# Fitting a nanobody to a MazG-like nucleotide pyrophosphohydrolase

How does a binder cover a greasy patch while satisfying the charges beside it? This helical site on a MazG-like nucleotide pyrophosphohydrolase poses that problem, with leucines and valines lying among glutamates, an aspartate and arginines. Our binder is a nanobody, with residues numbered sequentially along each chain.

Target: MTITPSTVEALRELQQTCGDTAASKGFHDDRPVEGPELANWQGNKLLLIVSEVVEAHDEIRNGKAATKTYYPTSVGVDTGAPHKPEGVPSEIADAVIRCFDFAYTEGFDLAGIIAEKLIYNASRERLHGKKF

Starting nanobody: QVQLVESGGGLVQAGGSLRLSCAASGSGVDISTYGWYRQAPGKQRDFLAVISSSGSTLYADSVKGRFTISRDNAKNTAYLQMNSLKVEDTAVYYCAAILKANKDYVYWGQGTQVTVSS

Structure prediction before any mutation:
Amino acid sequence: MTITPSTVEALRELQQTCGDTAASKGFHDDRPVEGPELANWQGNKLLLIVSEVVEAHDEIRNGKAATKTYYPTSVGVDTGAPHKPEGVPSEIADAVIRCFDFAYTEGFDLAGIIAEKLIYNASRERLHGKKF
Amino acid sequence: QVQLVESGGGLVQAGGSLRLSCAASGSGVDISTYGWYRQAPGKQRDFLAVISSSGSTLYADSVKGRFTISRDNAKNTAYLQMNSLKVEDTAVYYCAAILKANKDYVYWGQGTQVTVSS
Repeated sequence: MTITPSTVEALRELQQTCGDTAASKGFHDDRPVEGPELANWQGNKLLLIVSEVVEAHDEIRNGKAATKTYYPTSVGVDTGAPHKPEGVPSEIADAVIRCFDFAYTEGFDLAGIIAEKLIYNASRERLHGKKF
Repeated sequence: QVQLVESGGGLVQAGGSLRLSCAASGSGVDISTYGWYRQAPGKQRDFLAVISSSGSTLYADSVKGRFTISRDNAKNTAYLQMNSLKVEDTAVYYCAAILKANKDYVYWGQGTQVTVSS
């Protein structure tokens, strides 16, 4: 299975948007230039991705269906402010956004890597044991 | 603001055990995720484990089966139980925490030394 060039380009645009948004909020301002401090900063960003995934798991442990997005507000109360999405799909979206932001700041083409891995995965037989 | 203080480090013989604690303090502290890392001299900080507010965990392969992360939410404290210690586990051990109120920042403790002798 492969993805089209137009899909790859759309993912590159998404990477740019995720990175630009995080930059506009100052989330890259403290990135060190090089050395052990940079490696630590990169590790912090990766931990934040992991935290979104474990929060998605918490939603399931708390009885929410994996497909449920919800917007917490009291019944009968509406302030007019935007409601924050919550739930498994929201936490997974946060994780994906952080992945593209990381690729943006570290300067790699996540869309291109995804395409390469899908080609490799498609070259393998179903159940891996039928032929190689 | 949030302060993290690790304790329980020290000298231990190979094959032994230690239990580290990470006490979180501060006004209105509510920790979403705790993590444990370690850093040996001259090396980068290595990931060990994380635990969510409801107890979901993830471990690095190098410590899976030997180390156990846990937390006590009433005490705002995380723990790392380290069993079957090896000389290679010698490092400064750091606690990390992410607040529910601000999931864009990682708080770090000052670290506690663990030394494993052969």

All structures here are modeled, and every effect on binding is a prediction drawn from them. Each mutant is built on and compared with the baseline, the best design so far.

## 1. S32Y, I98L, K103E

Q: Binder S32 hydrogen-bonds to target E55, and I98 packs against target L47 and L48. K103 forms salt bridges with target E52, E55 and E91, while its backbone bonds to target R98. Should we expect this mutant to keep, gain or lose binding?

A: It is likely to lose binding. The model cannot place it reliably. Reversing a charge among glutamates may hurt, but no mutation is tested alone.

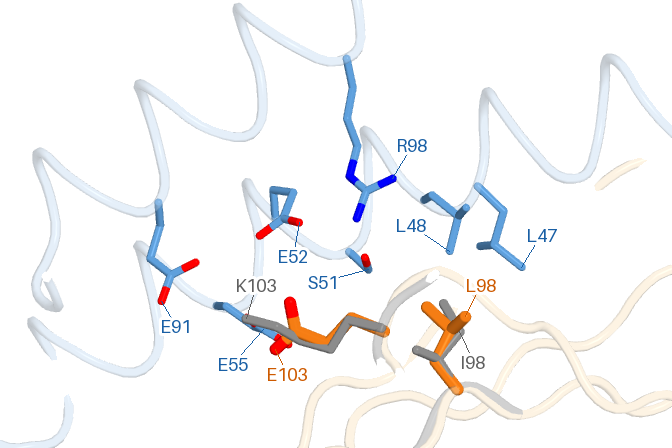
K103E and I98L laid onto the earlier pose near target L47, L48, E55 and R98, with old side chains gray, new ones orange and target residues blue. The close-ups each come from a single predicted structure, whose polar contacts are dashed; the text counts only contacts that most of the models share.

## 2. K103D

Q: This mutation changes only the CDR3 lysine that pairs with the target's glutamates. If we drop it, do we miss a better binder?

A: No, predicted binding declines, and no trustworthy pose emerges. With the surrounding loops as they stand, the lysine's salt bridges seem to matter.

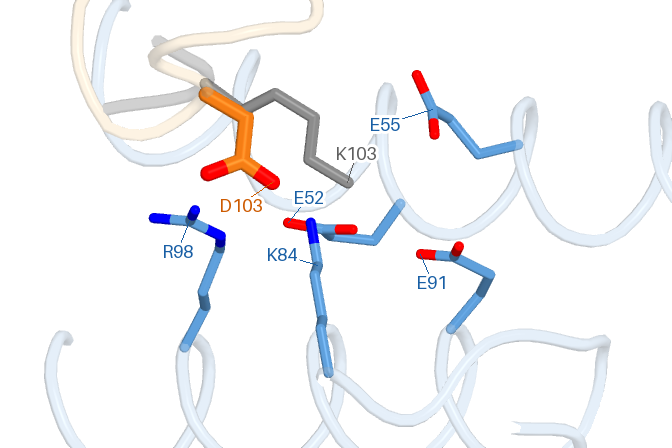
K103D beside target E52, E55, E91 and R98.

## 3. I98Y

Q: Binder I98, in CDR3, rests on target L47 and L48. What does tyrosine here do to binding strength?

A: Predicted strength decreases, and the placement becomes uncertain. The leucine patch may suit isoleucine's compact, branched shape better than a ring with a polar tip.

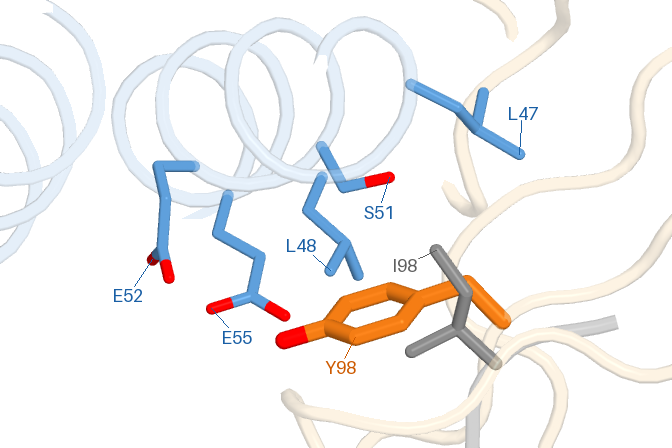
I98Y beside target L47 and L48.

## 4. S56E, L58Y, K103I

Q: In CDR2, S56 hydrogen-bonds to target H57 and D58, and L58 grazes target V50. K103 holds the target's glutamates. Is binding expected to hold, rise or fall?

A: It is likely to fall, with no dependable pose. An acid beside target D58 and the removal of the lysine's charge are both plausible causes.

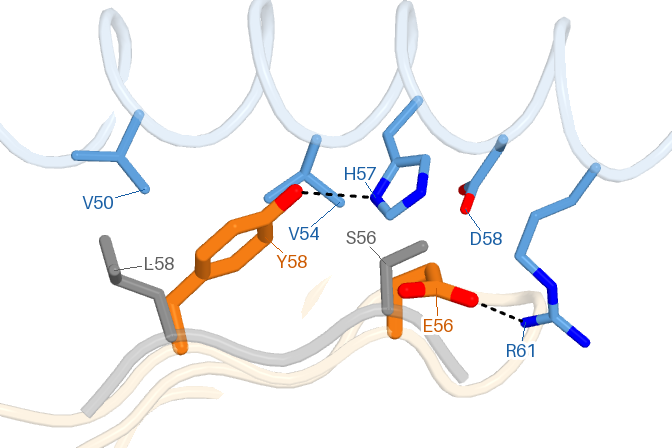
S56E and L58Y near target V50, H57 and D58.

## 5. T33S, S56M, V106R

Q: Binder T33 packs on target S51, S56 bonds to target H57 and D58, and V106 lies against target N44, L47 and L48. Would skipping this mutant cost us a better binder?

A: No, it is predicted to bind worse, and its position is unresolved. Arginine may sit poorly on the leucines, though methionine also removes a hydrogen-bonding hydroxyl.

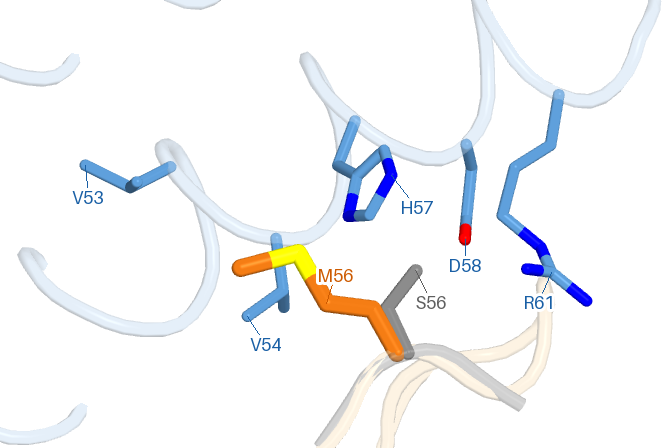
S56M laid onto the earlier pose near target H57 and D58.

## 6. D104N

Q: Binder D104, in CDR3, packs on target F27 and forms a salt bridge with target R98. How does the neutral amide affect binding strength?

A: Predicted strength is about the same, so the baseline stays. N104 still packs on F27, but the salt bridge goes, as does the one between binder K103 and target E52. The charge at 104 appears dispensable.

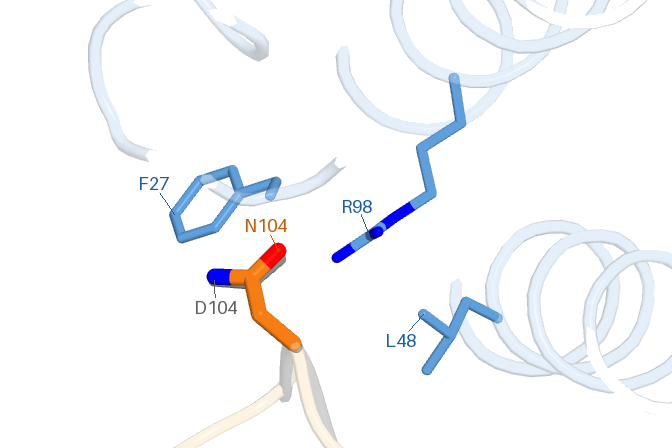
D104N beside target F27 and R98.

## 7. S53G, S56T, I98F

Q: Binder S53 and S56 both hydrogen-bond to target D58, and I98 covers the target's leucines. Do you expect binding to be kept, gained or lost?

A: A loss is likely, and the model settles on no clear pose. Phenylalanine may fit as poorly as tyrosine, but the CDR2 mutations could also contribute.

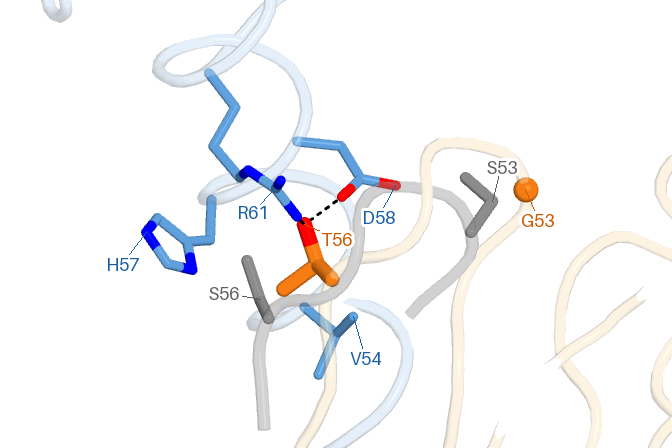
S56T and S53G near target H57 and D58.

## 8. S56D, L58T, V106S

Q: Binder S56 bonds to target H57 and D58, L58 brushes target V50, and V106 packs on target N44 and the leucines. Suppose we leave this mutant out. Do we overlook an improvement?

A: No, computed binding declines, without a reliable pose. Aspartate could repel target D58, and serine offers the leucines little to pack against.

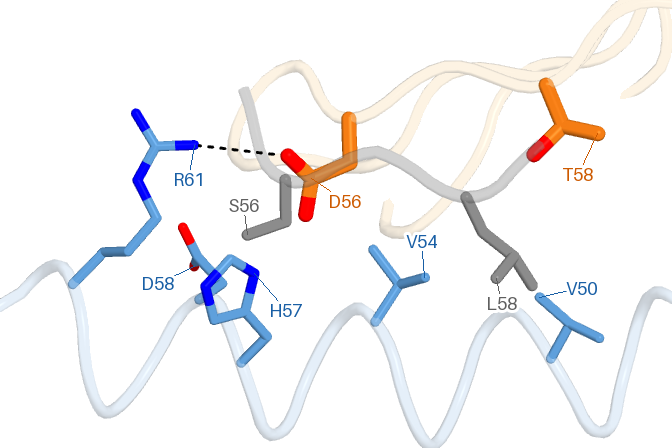
S56D and L58T near target V50, H57 and D58.

## 9. S52Q, S53G, I98F

Q: Binder S52 packs on target V54 and, like S53, hydrogen-bonds to target D58. I98 sits on target L47 and L48. What is the impact on binding strength?

A: It is predicted to decrease, and the placement is doubtful. Glutamine may crowd the helix, but S53G and I98F also appear in mutant 7, so the cause remains open.

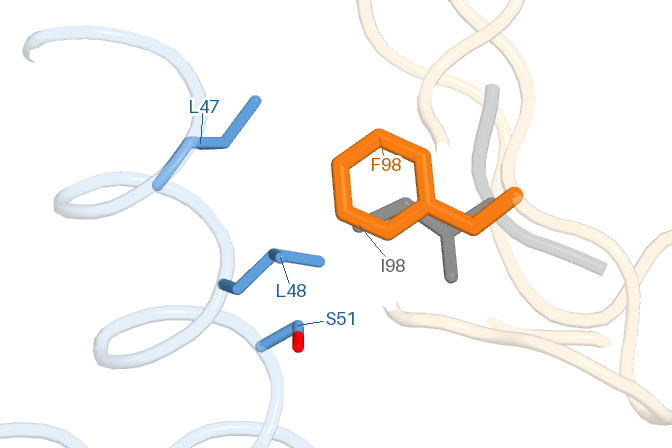
I98F beside target L47, L48 and S51.

## 10. S32I, S53K, S54A

Q: Binder S32 hydrogen-bonds to target E55, while S53 and S54 bond to target D58. S54 also has a backbone bond to target R61. Is this mutant expected to keep, gain or lose binding?

A: It is likely to gain binding, and all three mutations enter the baseline. I32 lightly touches target S51 and E55, and binder T33 gains a hydrogen bond to S51. K53 and A54 make backbone bonds to D58, with A54 also packing on it and retaining the bond to R61.

Backbone bonding apparently can replace these serine hydroxyls. The new lysine shows no salt bridge, and no single mutation can take the credit.

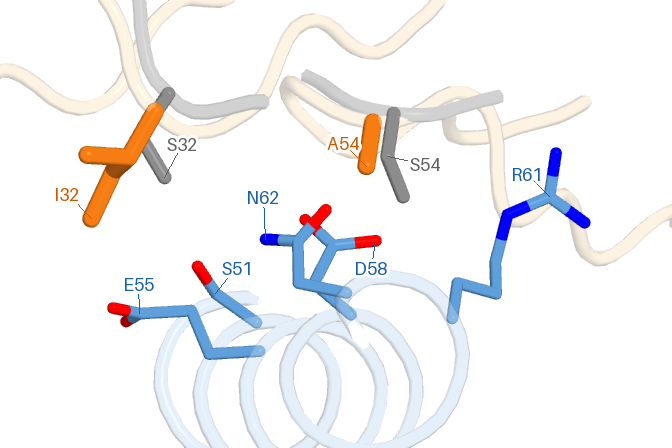
S54A and S32I near target S51, E55, D58 and R61.

## 11. I32T, A54V, V106T

Q: Binder I32 grazes target S51 and E55, A54 nestles against target D58 and R61, and V106 packs on target N44 and the leucines. Would dropping this mutant mean missing a better binder?

A: No, predicted binding declines sharply, and no convincing pose remains. Valine's branching may disturb the backbone bonds at 54, while the threonines add polarity in place of hydrocarbon.

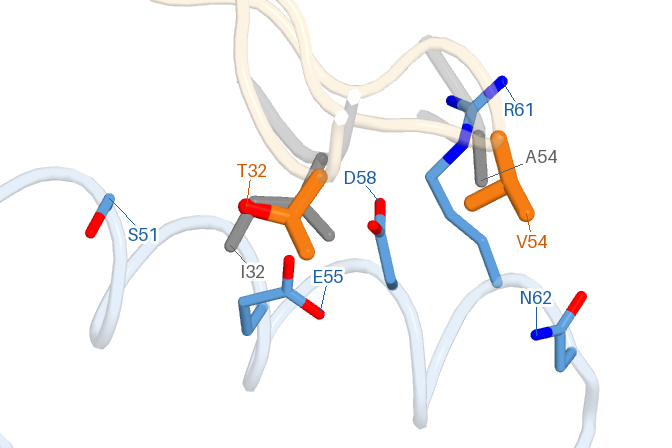
A54V and I32T near target S51, E55, D58 and R61.

## 12. S52G, K103D, D104N

Q: Binder S52 contacts target V54 and D58. In this baseline, K103 pairs with target E55 but lies near the like charge of target K84. D104 packs on target F27 and pairs with target R98. What happens to binding strength?

A: Predicted strength increases, and this mutant becomes the baseline. G52 only skims V54 and D58. Binder S56 gains a backbone bond to D58 and loses its hydrogen bond to target H57. D103 keeps the backbone bond to R98, although it sits near the like charge of target E52. N104 packs on F27 and hydrogen-bonds to R98.

On their own in the starting design, K103D is predicted to hurt and D104N to change little, so context evidently matters. Perhaps glycine lets CDR2 settle closer, while N104 avoids having adjacent acids in CDR3.

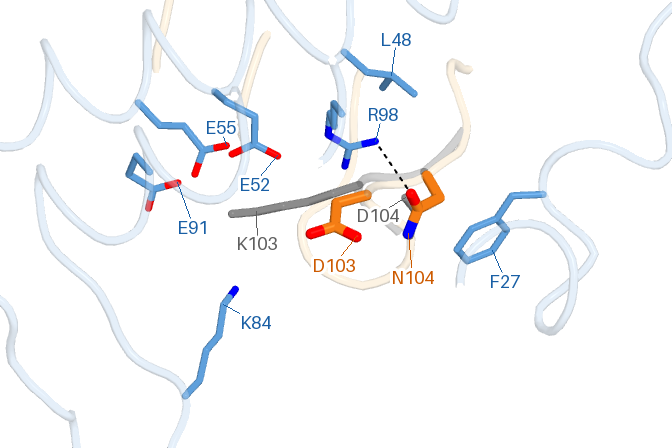
K103D and D104N near target F27, E52, E55, K84 and R98.

## 13. A96V

Q: Binder A96, at the base of CDR3, makes glancing contact with target L47. Should valine keep, gain or lose binding?

A: A gain is likely, and V96 joins the baseline. It still only grazes L47, so the contacts do not explain the result. Valine might fill space or steady the loop.

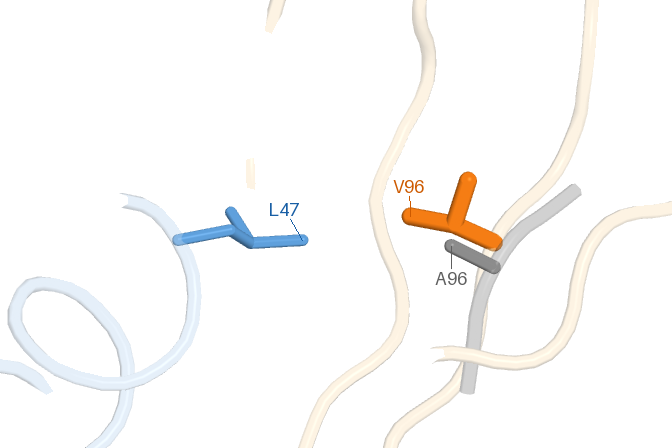
A96V beside target L47.

## 14. V50E, K53R, V106L

Q: Binder V50 lightly touches target L47, V50 and V54. Binder K53 bonds through its backbone to target D58, and V106 packs on target N44 and the leucines. If we set this mutant aside, do we miss a better binder?

A: No, it is predicted to bind far worse and cannot be placed with confidence. A carboxylate facing hydrophobic residues is a natural suspect, though the other mutations may share the blame.

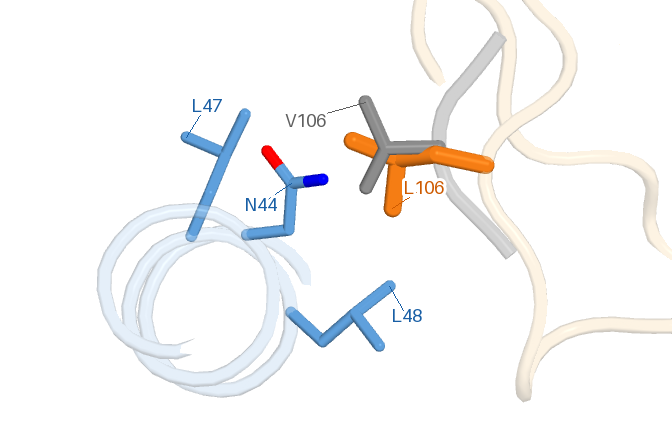
V106L beside target N44, L47 and L48.

## 15. G52R, V96D, D103W

Q: Binder G52 skims target V54 and D58, V96 grazes target L47, and the backbone of D103 bonds to target R98. How does binding strength respond?

A: Predicted strength drops steeply, leaving the pose uncertain. Arginine and tryptophan may be too bulky, and aspartate brings charge toward a leucine.

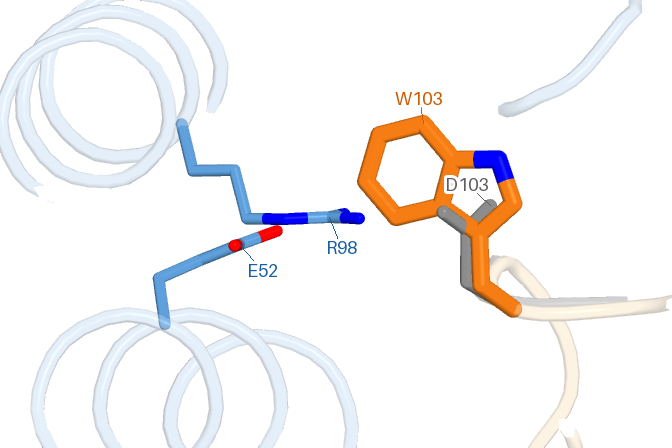
D103W laid onto the earlier pose near target E52 and R98.

## 16. G52K, A54F, G55K

Q: Binder G52 brushes target V54 and D58, A54 bonds to target D58 and R61, and G55 lightly touches that same pair. Is binding expected to hold, rise or fall?

A: It is likely to fall a long way. K52 forms a salt bridge with target E55, hydrogen-bonds to target S51 and packs along the helix. F54 keeps the backbone bonds and reaches target N62, while K55 makes a backbone bond to D58.

However, binder I32 and T33 lose their packing on E55 and S51. The larger CDR2 residues may displace CDR1, so attractive new contacts need not improve the whole interface.

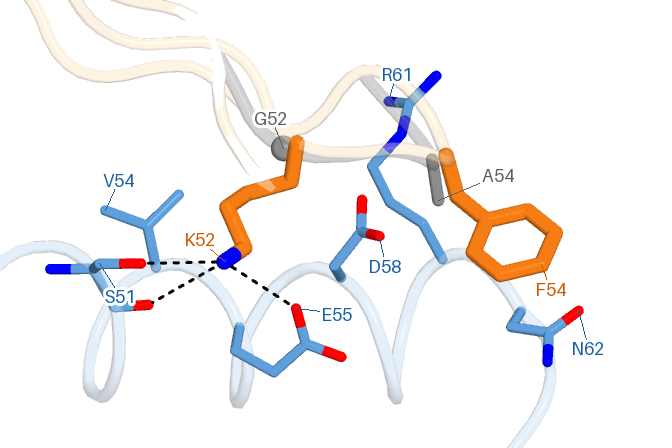
A54F and G52K near target S51, E55, D58, R61 and N62.

## What this target wants

The best design is mutant 13, carrying S32I, S52G, S53K, S54A, A96V, K103D and D104N. Its predicted binding is far better than the starting design's, and its modeled interface is moderately confident.

Final nanobody: QVQLVESGGGLVQAGGSLRLSCAASGSGVDIITYGWYRQAPGKQRDFLAVIGKAGSTLYADSVKGRFTISRDNAKNTAYLQMNSLKVEDTAVYYCVAILKANDNYVYWGQGTQVTVSS

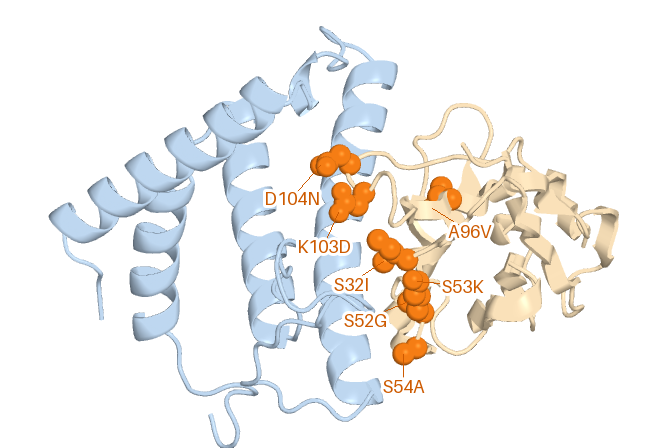
The final complex, with the target pale blue, the binder pale orange and side chains that differ from the start as orange spheres.

The predictions favor compact hydrophobic residues over target L47 and L48: binder I98 and V106, with V96 at the edge and framework Y37 alongside. Framework R45 and W108 meet target N40 and N44, and in CDR1, I32 and T33 rest on target E55 and S51.

Around target D58 and R61, they favor a CDR2 that bonds largely through its backbone, with K53 among the small residues G52, A54 and S56. At target F27 and R98, neutral N104 supplies packing and a hydrogen bond, while binder 103 contributes its backbone and its preferred charge depends on context.

The models argue against an aromatic ring at binder 98. More tentatively, since these mutations come in groups, they disfavor bulk at 52 and 54, replacing S56 or V106, and charge facing the hydrophobic patch. Overall, close fit seems to matter more here than added salt bridges.